# Redesigning a minibinder against cytochrome C biogenesis protein from Burkholderiales

Target sequence: MTTTVDSAGDADRLAALMVERCLAACVQVQQITAHYRWQAALHRDVEWRLTCKTAMDRVDALLAALAEEHPYDLPQLLVQTARAELRYAQWVNEQTRPPAQSLAGTRASKAASGSSGRPNR

Starting binder: NKYIFVLEFPPYSGGSGGYYSYYYKENYEDNMKEMLEDFEEMIDDEEKKEKFKQYYYEYLEELKKKPPEEFWKVFREMYLKFEELLQ

Structure prediction before any mutation:
């Protein structure tokens, strides 16, 4: 397993950036610790795993931003589809609209859908 | 749509997660089959089900032609086609 983020600060910065740019609706950061033997020595590495939830149409933009902001080798990147509960998938889609449009929608209409009385679809 | 993408780096190492990397075609083949099954459940017409199945096989062939970093695009295109066919 190749590490891609080697400090809590870098992991936090990348996570915040992806959400701020509407590239991911949510980024979860996990500290992981690896213990292993390599070249006749025992090693202990601490690294941070980022899990990003995003919409089908935002993956290219997210990958481009990651390559720009994180110069590490990417062969240890998993891109996976997931079938989600409808309201959760709608929220993910809403939070990942390009900034000029999604910021307006997030603040005004969709975060407050309960107060507007819209039916659950 | 009820499908999202999850990106992890570094990915789980095959322990509890069972995740496949962006580069593994089998993960996408399994997900594409699940999508076909989800749509077939919404269809009563056997001729229409056969049309969906025919497109599914065409997209599987498309997957074979793509480099791994484009597999998610094949999945996205299949979903859009299935939605169009449902009206």
């Amino acid at each position: 397993m190749t590490t891609t983020v080697d400090s809590a600060g870098d992991a936090d910065r990348l996570a915040a950036l992806m959400v701020e740019r509407c590239l991911a609706a949510c980024v979860q950061v996990q500290q992981i610790t690896a213990h292993y033997r390599w070249q006749a020595a025992l090693h202990r590495d601490v690294e941070w795993r980022l899990t990003c939830k995003t919409a089908m149409d935002r993956v290219d933009a997210l990958l481009a931003a990651l390559a720009e902001e994180h110069p590490y080798d990417l062969p240890q990147l998993l891109v996976q589809t997931a079938r989600a509960e409808l309201r959760y998938a709608q929220w993910v889609n809403e939070q990942t609209r390009p900034p000029a449009q999604s910021l307006a929608g997030t603040r005004a209409s969709k975060a407050a859908s309960g107060s507007s009385g819209r039916p659950n679809r | 749509n009820k499908y999202i993408f999850v990106l992890e780096f570094p990915p789980y190492s095959g322990g509890s997660g069972g995740y496949y990397s962006y580069y593994y075609k089998e993960n996408y083949e399994d997900n594409m089959k699940e999508m076909l099954e989800d749509f077939e459940e919404m269809i009563d017409d056997e001729e229409k089900k056969e049309k969906f199945k025919q497109y599914y096989y065409e997209y599987l062939e498309e997957l074979k032609k793509k480099p791994p970093e484009e597999f998610w695009k094949v999945f996205r295109e299949m979903y859009l086609k299935f939605e169009e066919l449902l009206q």

All structures and binding effects described here were computed, and only experiments could confirm them.

## L7M and D38N

In the starting binder, the first parent, L7 lay on a strand against target V59, L62, L63, L77 and V79, while helical D38 formed a salt bridge with target R83. The mutant ranked lower and could not be placed reliably. Removing the charge or fitting a longer side chain at position 7 may have been responsible.

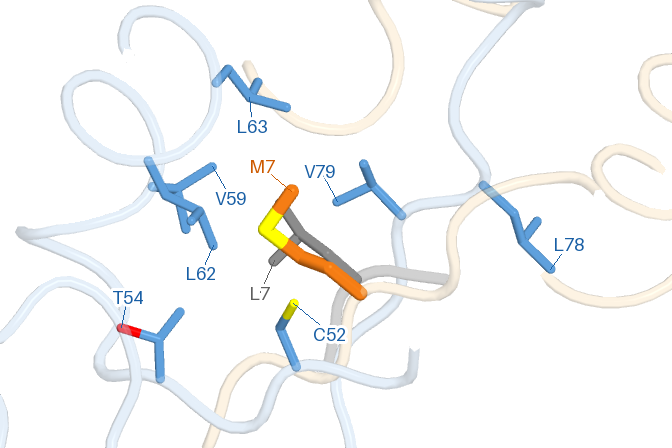
L7M near target V59, L62, L63 and V79, with the old side chain gray, the new one orange and target residues blue. The close-ups each come from a single predicted structure, whose polar contacts are dashed; a bond that most other predictions lack is treated as absent in the text.

## Y28S and D38L

Binder Y28, on the first helix, touched target T81 and hydrogen-bonded to the backbone of V79, and D38 paired with target R83. Replacing both was predicted to weaken binding. No dependable pose emerged, perhaps because an aromatic surface and a salt bridge were removed together.

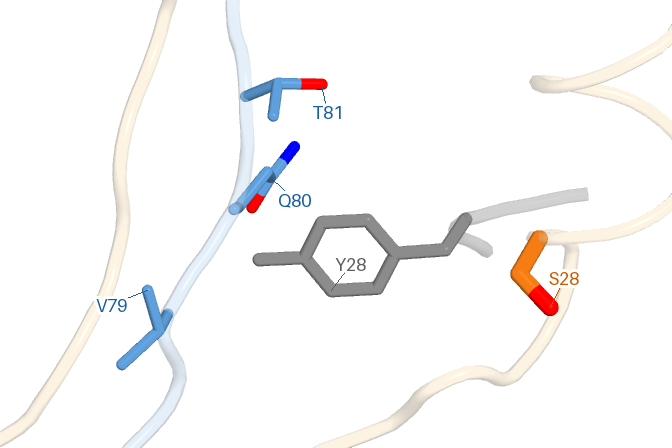
Y28S laid onto the parent's pose, beside target V79, Q80 and T81.

## V6F, E8L and Y23K

On the binder strand, V6 touched target K53 and E8 touched target T51 and L78, while helical Y23 had no consistent partner. This mutant ranked lower, with an uncertain placement. Phenylalanine may have crowded position 6, but its effect could not be isolated.

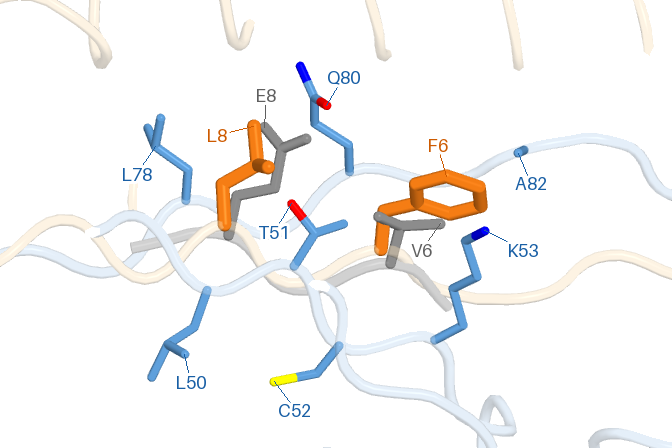
V6F and E8L near target T51, K53, L78 and Q80.

## P10F and S13G

Binder P10, at the strand's end, touched and hydrogen-bonded to target R49, while loop residue S13 made no lasting contact. The replacements were predicted to strengthen binding, and the mutant became the parent. F10 rested against target R49, Q76 and L78 and formed a backbone hydrogen bond with Q76, which G13 only grazed. Unlike proline, phenylalanine has a backbone NH, so it probably extended the strand pairing, although glycine may also have helped.

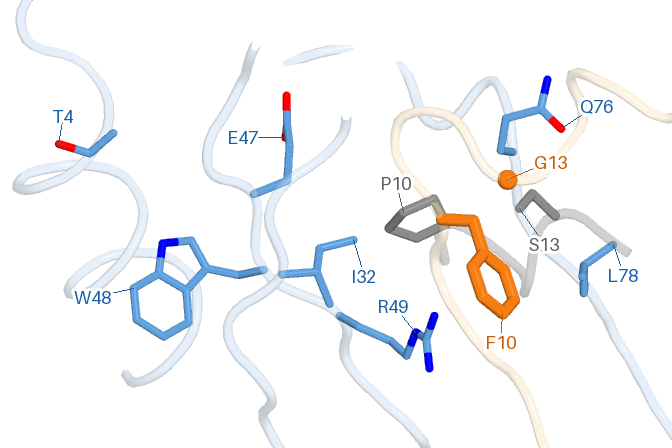
P10F and S13G near target R49, Q76 and L78.

## I4P and L7A

Binder I4 nestled among target A82, A84, Y88, A89 and V92, its backbone bonded to T81 and A82. Binder L7 touched target V59, L62, L63 and V79. The mutant ranked far lower and had no trustworthy pose. Proline probably disrupted strand pairing, while alanine offered little hydrophobic surface.

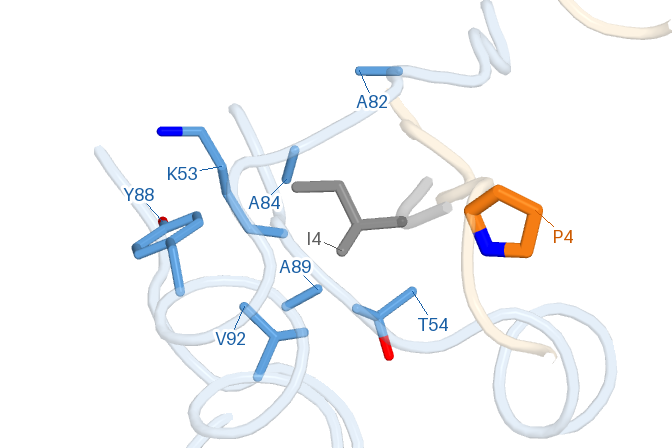
I4P laid onto the parent's pose, near target A82, Y88, A89 and V92.

## F9L and R76L

In this parent, binder F9 made only a backbone hydrogen bond with target L50. R76, on the binder's third helix, touched target M56 and formed a salt bridge with D60. The changes were predicted to destabilize the complex severely, leaving the pose unresolved. Losing the charge pair was a plausible cause.

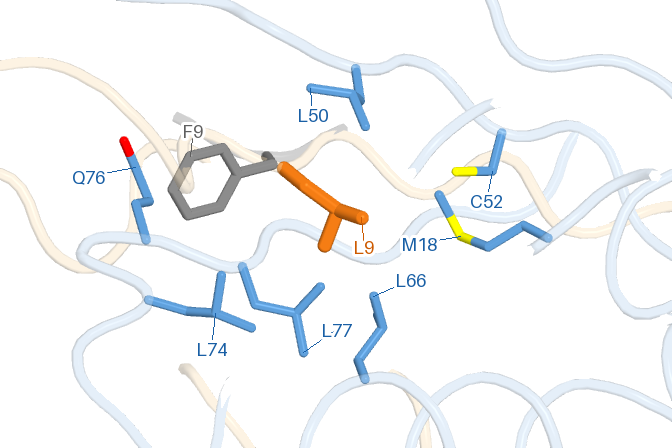
F9L near target L50, C52, L66 and L77.

## E8H and F9L

Binder E8 touched target T51, and the backbones of E8 and F9 paired with target L78 and L50. The mutant ranked lower. Yet H8 hydrogen-bonded to target T51 and Q80, and L9 touched L50, C52, L66 and L77. Losses elsewhere, including the bond from binder I4 to target T81, may have outweighed these gains.

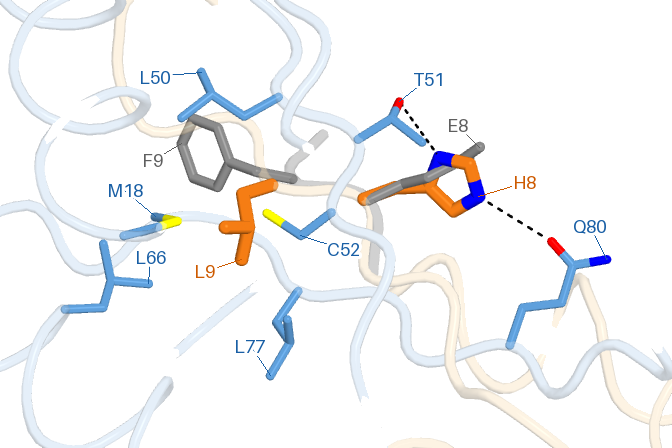
E8H and F9L near target L50, T51, L66, L77 and Q80.

## I4L and P11A

Binder I4 occupied the patch around target Y88, A89 and V92, and loop residue P11 touched target E47. Binding was predicted to weaken, and the mutant could not be positioned with confidence. Leucine lacks isoleucine's strand-favoring beta branch and alanine loosens a loop, so either could have mattered.

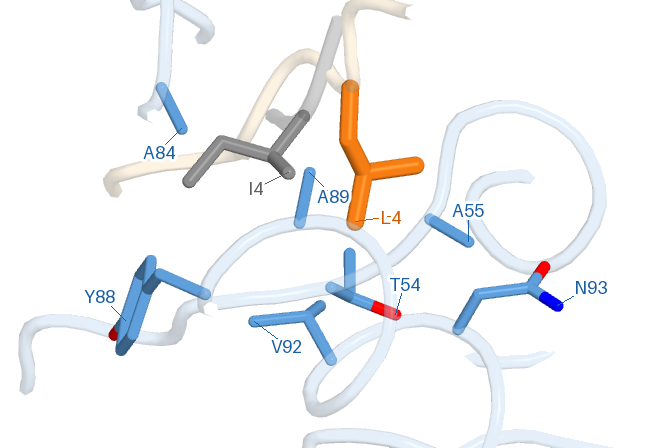
I4L near target A84, Y88, A89 and V92.

## K2R, N31V and W72Y

Binder K2, just before the strand, paired with the backbone of target A84. On the binder's helices, N31 hydrogen-bonded to target T81, and W72 touched target V59, D60, L63 and V79. Together the replacements were predicted to stabilize the complex and were carried forward. R2 added a hydrogen bond to the target A84 backbone and touched L86, despite lying near positively charged R83. V31 still touched target T81, and binder Y72 gained a hydrogen bond to target D60. The new polar contacts probably helped, though no replacement was tested alone.

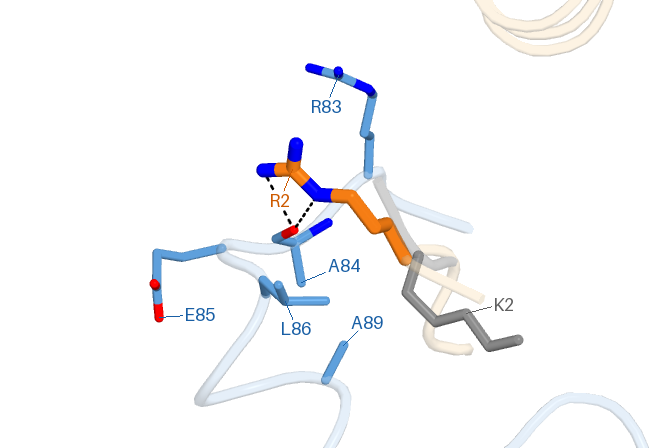
K2R beside target R83, A84 and L86.

## N27D, Y28M and F75A

On the binder's helices, N27 brushed target Q80 and T81, Y28 covered target V79 through T81, and F75 touched target M56 and T81. The mutant ranked much lower, without a credible pose. Removing both rings probably left a poorly filled interface around target T81.

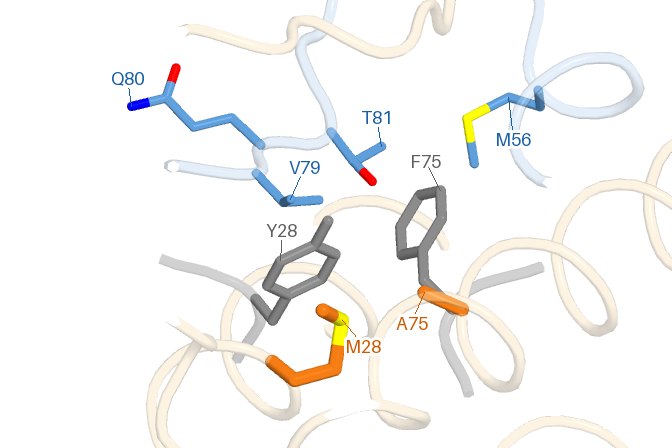
Y28M and F75A near target M56, V79, Q80 and T81.

## Y72R, F75H and Y79V

Binder Y72 touched target V59, L63 and V79 and bonded to D60, while binder F75 and Y79 both met target M56. A large weakening of binding was predicted, and no reliable pose was found. More polar or smaller side chains presumably suited this hydrophobic face poorly.

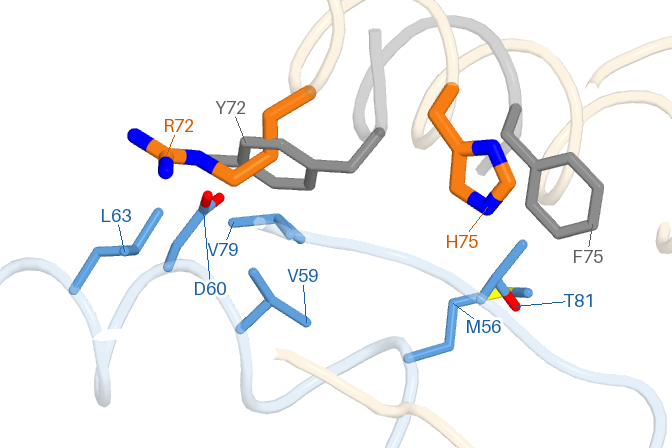
Y72R and F75H laid onto the parent's pose, near target M56, V59, D60 and L63.

## L7V and Y28F

Binder L7 touched target L62, L63 and V79, and Y28 lay along target V79 through T81, bonding to the V79 backbone. This mutant ranked higher and became the parent. V7 no longer reached target L63, and F28 kept the ring contacts without the hydrogen bond, suggesting that the hydroxyl was dispensable. Valine's preference for strands may have helped, as may a new bond from binder N27 to the target T81 backbone.

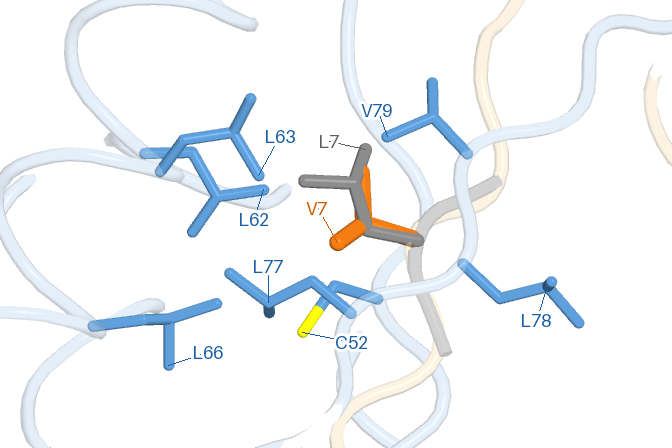
L7V near target C52, L62, L63 and V79.

## V7E and Y23T

Binder V7 sat against target L62 and V79, and Y23 now touched and hydrogen-bonded to target Q80. The pair was predicted to destabilize the complex greatly. E7 kept valine's neighbors, while T23 exchanged Q80 for a bond to the target V79 backbone. Placing a carboxylate among hydrophobic side chains was the likeliest cost.

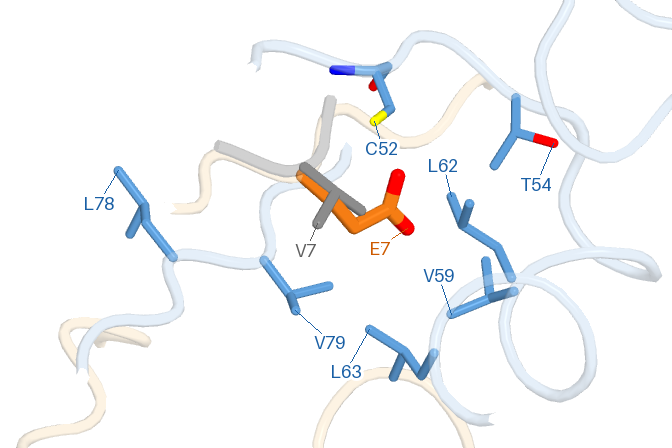
V7E near target V59, L62, L63 and V79.

## E8H and F9L

In the current parent, binder E8 touched target T51 and L78, and F9 reached target L14, L50, L66, H70, P75 and L77. This time the pair left the ranking essentially unchanged, and the parent was retained. H8 bonded to target T51 and Q80, while L9's side chain touched only H70 and L77. The polar gains may have offset the reduced packing.

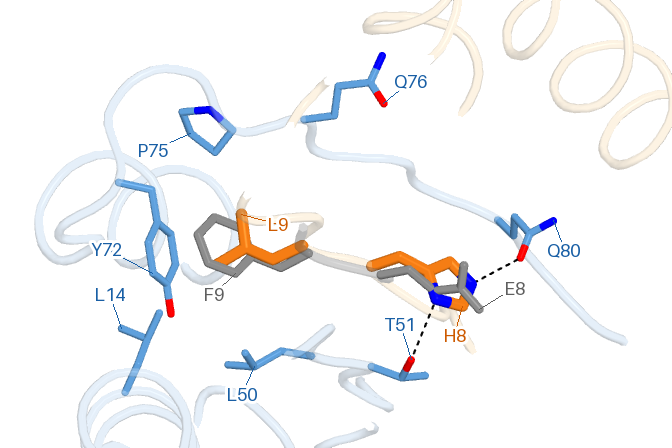
E8H and F9L near target L14, L50, T51, P75 and Q80.

## R2Y, V6I and E8D

Binder R2 bonded to target A84 and touched L86, V6 met target K53, and E8 lay against target T51 and L78. The mutant ranked far lower. Y2 lost arginine's extra hydrogen bond, and I6 kept valine's contacts. D8 gained a salt bridge with target R49 and a bond to T51 but stopped packing against L78. Aspartate's poor fit to strands may have outweighed its gains.

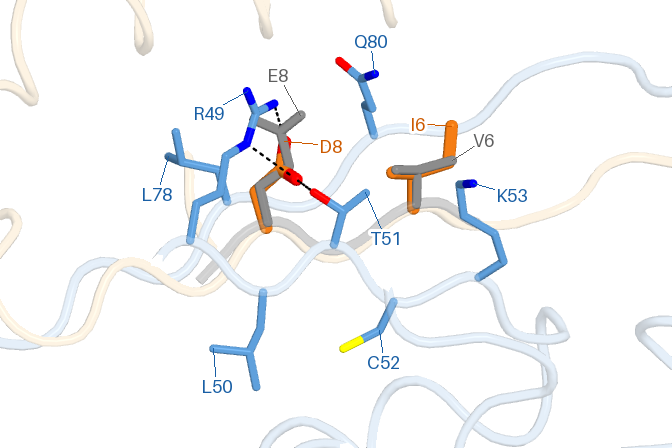
V6I and E8D near target R49, T51, K53 and L78.

## F9L and F28M

Binder F9 sat among target L14, L50, L66, H70, P75 and L77, and F28 covered target V79 through T81. Replacing both was predicted to weaken binding sharply. L9 touched target Y72, P75 and L77, while M28 scarcely reached T81. Since F9L had been tolerated alongside E8H in this parent, losing the ring at position 28 was the stronger suspect.

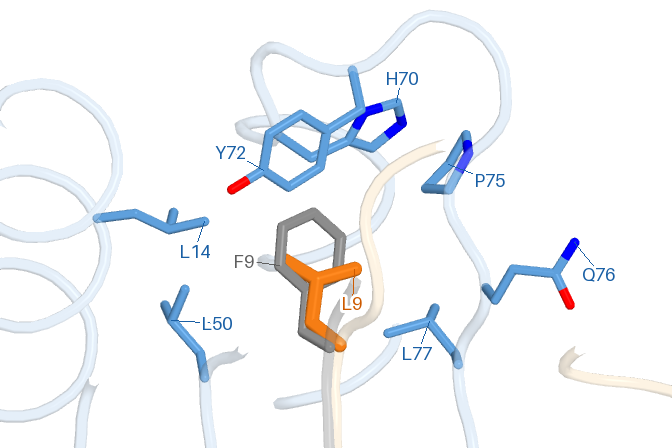
F9L near target L14, L50, Y72, P75 and L77.

## Y12K and Y55I

Binder loop residue Y12 touched target E47 and Y72, whereas Y55, on the second helix, had no regular target contact. Predicted binding stayed about the same, and the parent was kept. K12 had the same neighbors and I55 remained out of contact, suggesting that neither ring was essential.

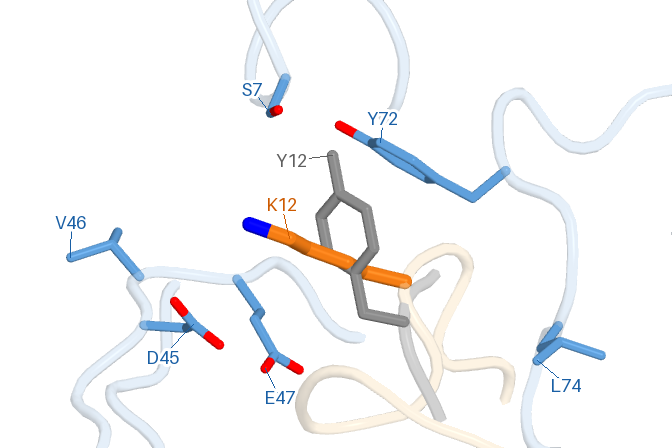
Y12K beside target E47 and Y72.

## I4A and Y72H

Binder I4 touched target A84, Y88, A89 and V92, and binder Y72 spanned target V59, D60, L63 and V79. The mutant ranked much lower. Of that first patch, A4 reached only V92, and H72 lost target L63 although it still bonded to D60. Reduced hydrophobic packing at both sites was the likely explanation.

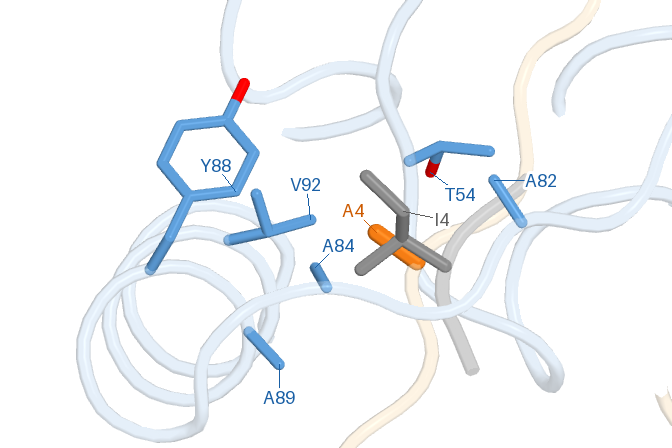
I4A near target A84, Y88, A89 and V92.

## What the predictions favor

The best design carried K2R, L7V, P10F, S13G, Y28F, N31V and W72Y. It ranked far above the start, and its interface was modelled with confidence.

Final binder: NRYIFVVEFFPYGGGSGGYYSYYYKENFEDVMKEMLEDFEEMIDDEEKKEKFKQYYYEYLEELKKKPPEEFYKVFREMYLKFEELLQ

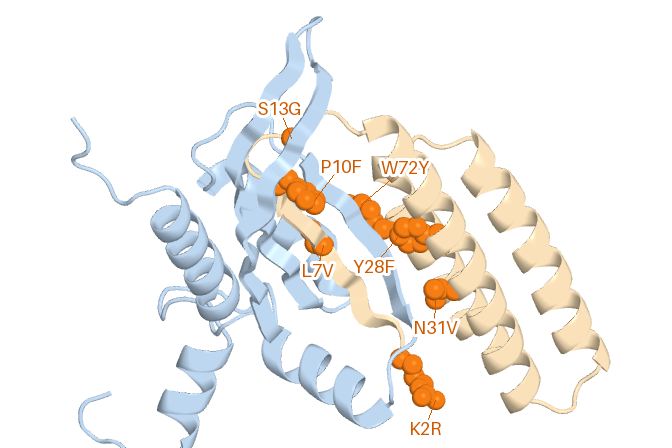
The final complex, with the target pale blue, the binder pale orange and side chains that differ from the start as orange spheres.

The predictions favored a binder strand paired on one side with target L50, C52 and T54, and on the other with Q76, L78, Q80 and A82. Along it, they favored isoleucine at position 4 for target Y88, A89 and V92, valine at 7 for L62 and V79, and phenylalanine at 5, 9 and 10, though leucine at 9 was tolerated once. Arginine at 2 added a bond to target A84.

On the binder's helices, the preferred design placed aromatic rings at 28, 72, 75 and 79 against target M56, V59, L63, V79 and T81. Binder D38 complemented target R83, while binder Y72 and R76 engaged target D60.

Because replacements came in groups, individual preferences remained inferences. The predictions argued against proline within the strand, a charge at position 7, shrinking position 4, and giving up the helical rings or salt bridges.